Engineer: How does a binder grip a patch of prolines, alanines and exposed backbone bordered by acidic side chains? That is the problem posed by this site on bacterial D,D-heptose 1,7-bisphosphate phosphatase.

The target is: MRLAVFLDRDGVINRAVVRDGKPYPPANLAAMEILPGVPDALAALHDAGFMLIVVTNQPDVARGTTPMAVVKEINNHLAACLPIDEFRTCYHDNGDACDCRKPLPGALLSAARQHGIDLGQSYMVGDRWRDIEAGQRAGCKTLFIDYGYAEKQPESVNFRAQSLAEAAHIILGEMK

The starting 74-residue minibinder is: NRLTPLEQLQRELKIIRRQFWERLRRKNRNAIRKAARGGGRSSPADAAENRQLDVEMPPLYARAMELMARIAAQ

A model of the two together, with the target as the first chain:
């Protein structure tokens, strides 16, 4: 039985581009920036035995505004640089029939079936309401990184943090 | 014991990625220290470390990307 930390990508691992109070992915790899404290946070979670799984919605692929290759290029770069075990990317838009697009829990549930993950002892870390709801529906503990975006706010969360570094500190403190 | 060819690639990738991320952690810590000082120049020690990291990290990254491509190709 394994424990995991499920992680949103943009705003959690790399800096989001904020326009009109809403977060967007970087346009390409050249514009991507790994956030302060993320390498140490992921290393600490990795060394504590957590499986680290990125779960990201990338609907611009379905919308035709971002090539799938750009999304894969950023994910591959992060996979080479950081102790991320797996990427689960949903390329669908709101109108598509899928179970992988957050706030649906399908990506988390699928990863748990594949890897034998104990969801109740695992975490979902995100900066958006969709992340928190996906984690709740999957039965994970939820950790919200609150940037004050101009969008729906999560109704309840288990923990709040200002960064992945703080989130990792909270998670590791609970293992004691 | 005997690793399959795929398992050998996965083990090498694990080693190379750890070497890379250890260096990325140091570079990220140096950037945090620079920001805490108001964004001016890095300390001489941090600047020297960053120059050494800029030499060491690209070949590790290139190797990691190569191994990932080989694993994906099976």
């Amino acid at each position: 039985m394994r424990l995991a930390v499920f992680l949103d990508r943009d705003g959690v691992i790399n800096r989001a581009v904020v326009r009109d109070g809403k977060p967007y992915p970087p346009a390409n790899l050249a514009a991507m920036e790994i956030l302060p404290g993320v390498p140490d946070a992921l290393a600490a979670l990795h060394d504590a035995g957590f499986m680290l799984i990125v779960v990201t919605n990338q609907p611009d692929v379905a919308r035709g505004t971002t090539p799938m290759a750009v999304v894969k290029e950023i994910n591959n770069h992060l996979a080479a640089c950081l102790p991320i075990d797996e990427f689960r990317t949903c390329y669908h838009d709101n109108g598509d029939a899928c179970d992988c697009r957050k706030p649906l829990p399908g990506a988390l549930l699928s990863a748990a079936r594949q890897h034998g993950i104990d969801l109740g002892q695992s975490y979902m870390v995100g900066d958006r309401w969709r992340d928190i709801e996906a984690g709740q529906r999957a039965g994970c503990k939820t950790l919200f990184i609150d940037y004050g975006y101009a969008e729906k706010q999560p109704e309840s969360v288990n923990f709040r943090a200002q960064s992945l570094a703080e989130a990792a500190h909270i998670i590791l403190g609970e293992m004691k | 014991n005997r690793l399959t060819p795929l398992e050998q690639l996965q083990r090498e990738l694990k080693i190379i990625r750890r070497q890379f991320w250890e260096r990325l952690r140091r570079k990220n810590r140096n950037a945090i220290r620079k920001a805490a000082r108001g964004g001016g120049r890095s300390s001489p020690a941090d600047a020297a470390e960053n120059r050494q990291l800029d030499v060491e990290m690209p070949p590790l990254y290139a190797r990691a990307m190569e191994l990932m491509a080989r694993i994906a190709a099976q």

Analyst: It lays helix 1 across the patch, with helix 2 touching alongside. Every structure and binding change we discuss is computed, not measured.

Engineer: Binder R25, on helix 1, forms a salt bridge with target D40 and touches P39 and A43. A64, on helix 2, meets target A80. Can R25→M/A64→F be considered beneficial?

Analyst: No, it is predicted to be highly detrimental, and no reliable pose emerges. Losing the salt bridge is a plausible cause, but this variant cannot separate the substitutions.

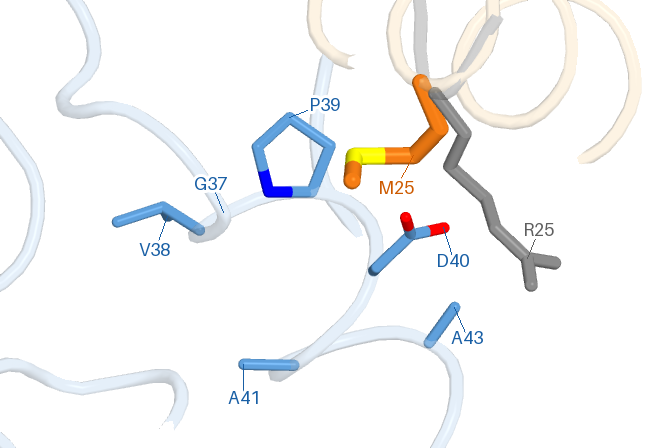
R25→M overlaid on the parent's pose, with the old side chain gray, the new one orange, and target residues including P39, D40 and A43 blue. Only one of the repeated predictions is pictured each time, with dashes for its possible hydrogen bonds; the text counts only contacts that most of the models share.

Engineer: Binder M68, on helix 2, rests against target N76, A79 and A80. Should I expect M68→R to boost binding?

Analyst: No, expect a decline. Arginine hydrogen-bonds to N76 and still meets A80, but leaves A79. The new bond may not repay the lost nonpolar contact.

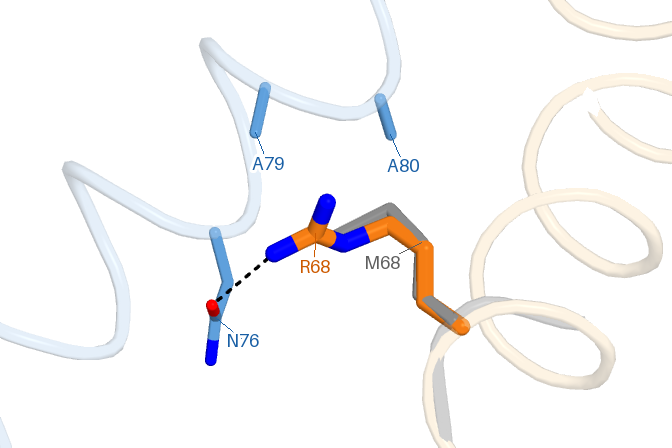
M68→R beside target N76, A79 and A80.

Engineer: R25→N/M65→I replaces the binder's arginine at target D40 and a helix 2 methionine touching target N76. Which binds more tightly, variant or parent?

Analyst: The parent, by a wide predicted margin. The variant cannot be placed with confidence. Short, neutral asparagine cannot form the salt bridge, though isoleucine may also contribute.

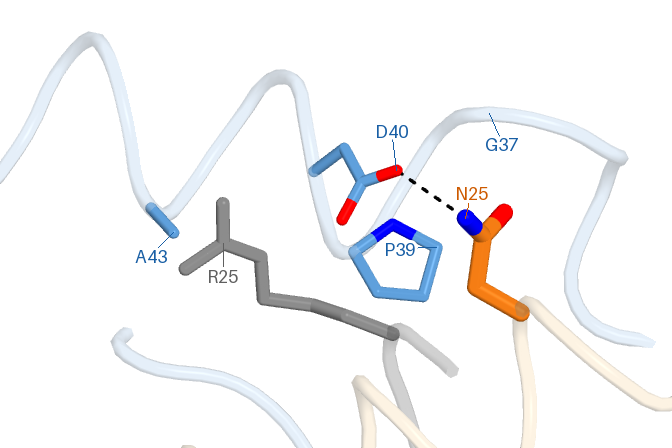
R25→N near target P39, D40 and A43.

Engineer: Is R25→L helpful alone, at that same contact with target P39, D40 and A43?

Analyst: No, it is modelled as very harmful, with no dependable pose. Replacing this arginine is therefore damaging in itself, and nonpolar bulk apparently cannot stand in for it.

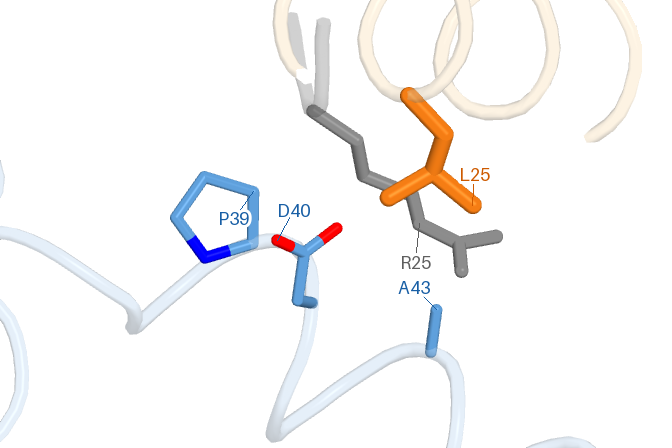
R25→L facing target P39, D40 and A43.

Engineer: Binder L24, on helix 1, nestles among target P39, C81 and L82. Is L24→S likely to strengthen binding?

Analyst: No, expect a steep drop. Serine only grazes P39 and C81, and binder Y61 also loses contact with C81. A small polar group probably leaves this hydrophobic spot underfilled.

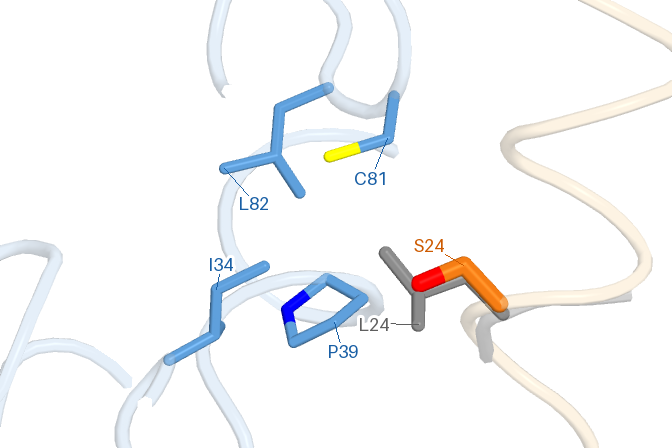
L24→S among target I34, P39, C81 and L82.

Engineer: L24→W puts a larger residue where leucine meets target P39, C81 and L82. Does it or the parent hold on better?

Analyst: The predictions strongly favor the parent, and give the variant no convincing pose. The indole is probably too bulky. Together with serine, this suggests a space of about leucine's size.

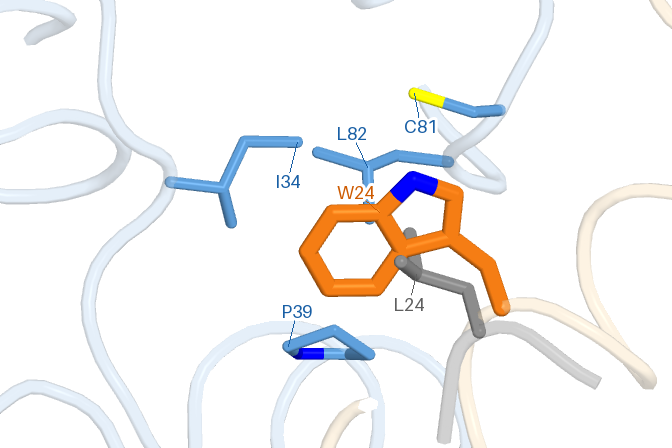
L24→W among target I34, P39, C81 and L82.

Engineer: Binder R17, on helix 1, hydrogen-bonds to the backbone of target A79, L82 and I84 and touches A80. Does R17→E count as an improvement?

Analyst: No, computed binding is far worse and the placement is uncertain. Arginine can donate hydrogen bonds to several carbonyls at once, whereas glutamate cannot and probably repels those oxygens.

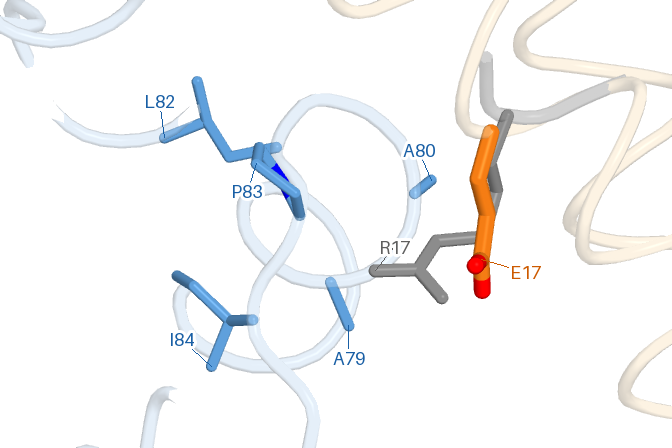
R17→E overlaid on the parent's pose, near target A79, A80, L82 and I84.

Engineer: Back at binder M68, against target N76, A79 and A80, should I anticipate a gain from M68→Y?

Analyst: No, a large loss is predicted, without a trustworthy pose. A rigid ring may fit this helical surface less readily than flexible, nonpolar methionine.

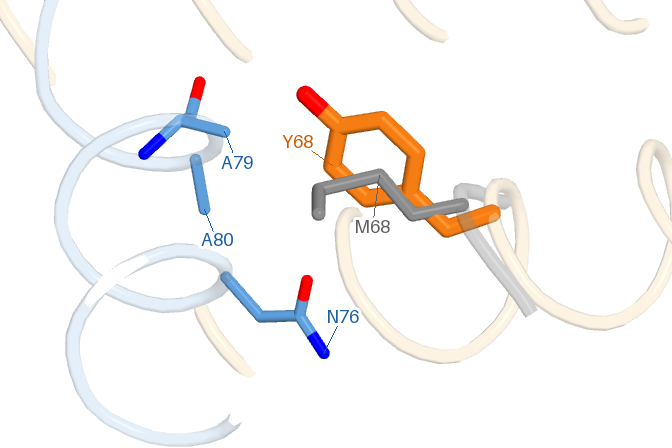
M68→Y beside target N76, A79 and A80.

Engineer: R25→K keeps the binder's positive charge next to target D40, P39 and A43. How does it compare with the parent?

Analyst: The parent is expected to bind far better, and the variant has no clear binding mode. Charge alone seems insufficient. Arginine's reach and flat, hydrogen-bonding guanidinium group could explain why methionine, asparagine, leucine and lysine variants all fall short.

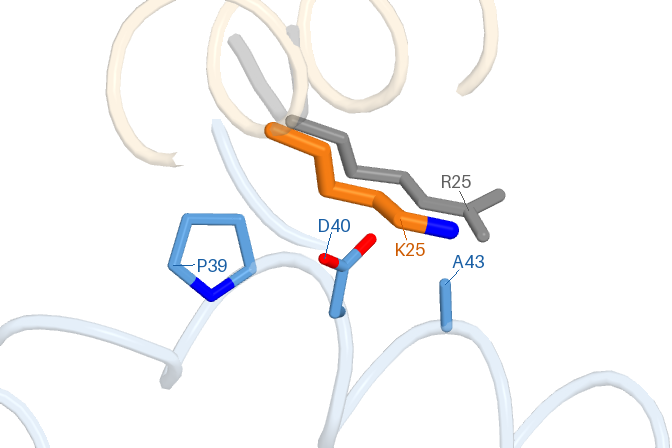
R25→K overlaid on the parent's pose, by target P39, D40 and A43.

Engineer: Binder Y61, on helix 2, hydrogen-bonds to target H77 and lies against H77, A80 and C81. Is Y61→T beneficial?

Analyst: Yes, predicted binding improves, and this variant becomes the parent. Threonine touches only H77, but helix 1 changes its contacts. R17 trades its backbone bond to target I84 for one to A80 and now meets C81. W21 exchanges target H46 for P39, and R18 loses its salt bridge to target D47. The smaller residue may let the helices settle differently, though the contacts alone don't explain the gain.

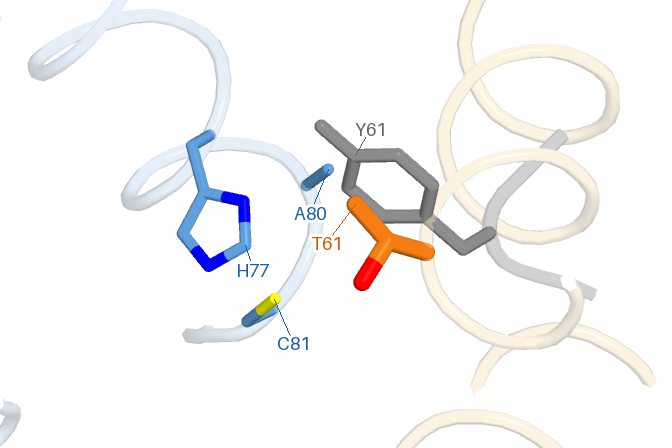
Y61→T near target H77, A80 and C81.

Engineer: Binder W21 now lies against target P39, A43 and P83 and hydrogen-bonds to the C81 backbone. Would you expect W21→E to raise affinity?

Analyst: No, I would expect a sharp fall. No credible pose remains. Glutamate removes a broad ring and its hydrogen-bond donor, and burying a charge here is probably costly.

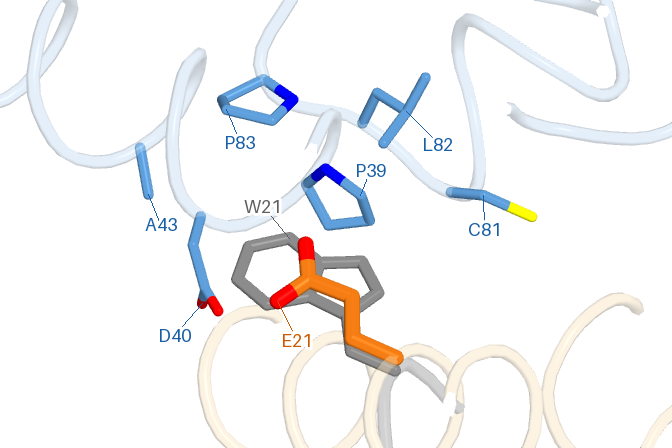
W21→E overlaid on the parent's pose, near target P39, A43, C81 and P83.

Engineer: Binder T61 touches just target H77. Between T61→F and the parent, which is tighter?

Analyst: The parent, by a large computed margin. Phenylalanine reaches H77 and A80, and binder L24 gains target C81, while R17 and W21 revert toward their starting contacts. An aromatic ring here may impose a less favorable seating, as tyrosine seems to.

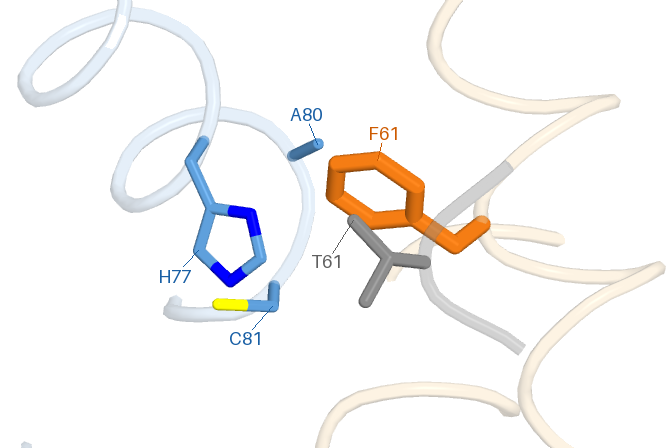
T61→F near target H77, A80 and C81.

Engineer: Binder R18, on helix 1, only brushes target D40 and A43, while T61 meets target H77. Can R18→Q/T61→S be called an advantage?

Analyst: No, it is predicted to be a major setback, with no well-defined pose. Losing threonine's methyl group could matter, as could losing a positive charge near the target's acids. Neither change is isolated.

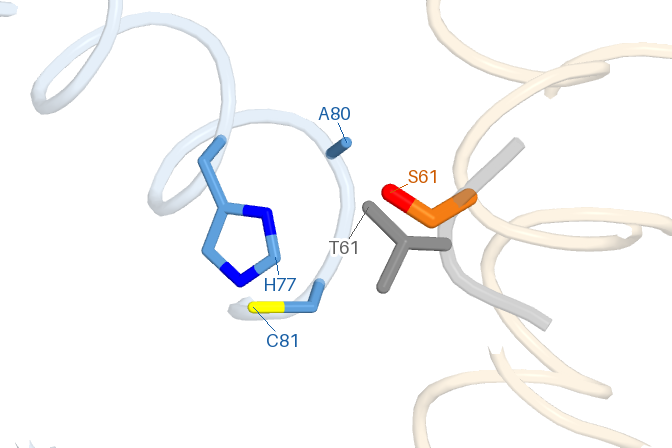
T61→S near target H77, A80 and C81.

Engineer: On binder helix 1, L13 skims target A80 and F20 rests on target C81. Should L13→Y/F20→L boost binding?

Analyst: Yes, a boost is predicted, and both substitutions join the parent. Y13 lightly touches A79 and A80, and L20 sits against A80 and C81. The pose shifts: R17 regains the I84 backbone bond and leans on A80, giving up its A80 bond and C81 contact, while W21 returns from P39 to H46. Leucine may fit more snugly, but neither substitution can take sole credit. Similar R17 and W21 changes accompany T61→F, so those contacts don't explain the outcome.

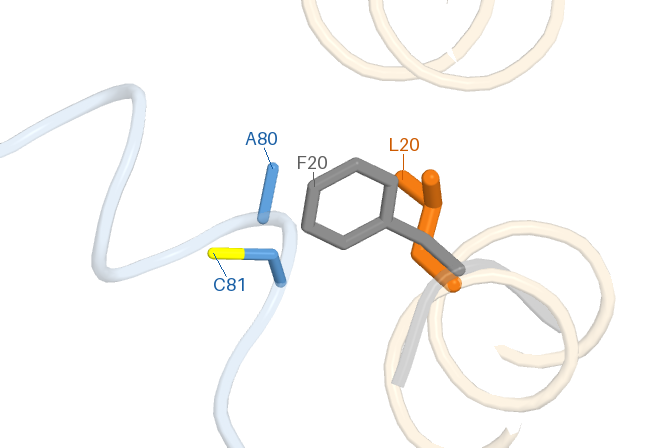
F20→L by target A80 and C81, with the earlier binder laid onto the variant's pose.

Engineer: Binder N28, on helix 1, hydrogen-bonds to the backbone of target L35 and G37 and touches P36 and P39. Which binds better, N28→D or the parent?

Analyst: Neither; they are predicted to be about equivalent, so the parent stays. Aspartate keeps both proline contacts and the G37 bond, loses the L35 bond, and brings a negative charge near target D40. The retained contacts may be enough.

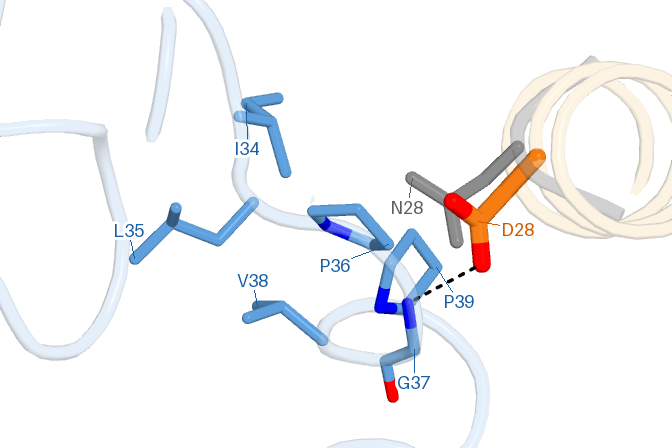
N28→D beside target L35, P36, G37 and P39.

Engineer: Which design comes out best overall?

Analyst: The one carrying L13→Y/F20→L/Y61→T, which has a confidently modelled interface and is predicted to bind far better than the start.

Its sequence is: NRLTPLEQLQREYKIIRRQLWERLRRKNRNAIRKAARGGGRSSPADAAENRQLDVEMPPLTARAMELMARIAAQ

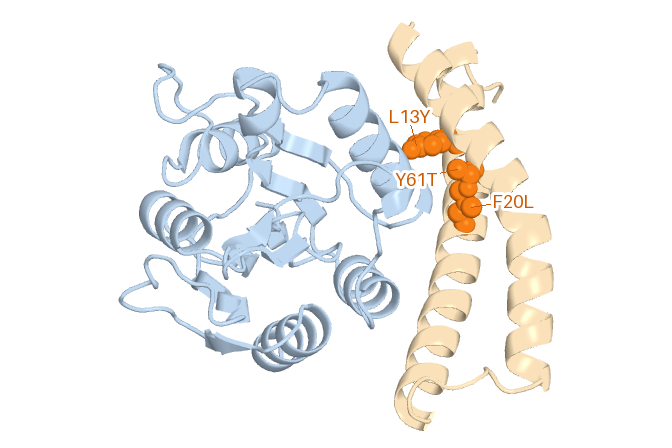
The final complex, with the target pale blue, the binder pale orange, and the side chains from L13→Y/F20→L/Y61→T as orange spheres.

Engineer: What does this target want from a binder?

Analyst: The predictions favor a hydrophobic center on helix 1, held between arginines. Binder W21 covers target H46 and C81 through P83, while medium-sized L24 fits among I34, P39, C81 and L82. R17 donates hydrogen bonds to the target backbone, and R25 pairs with target D40. R29 also pairs with D40 and I32 touches target P36, though neither is varied. Position 28 accepts asparagine or aspartate.

On helix 2, they favor threonine over an aromatic ring at 61, and methionine over arginine or tyrosine at 68. Y13 and L20 are supported only as a pair. They argue against acids at 17 or 21, a much smaller or larger residue at 24, and replacing R25, even with lysine.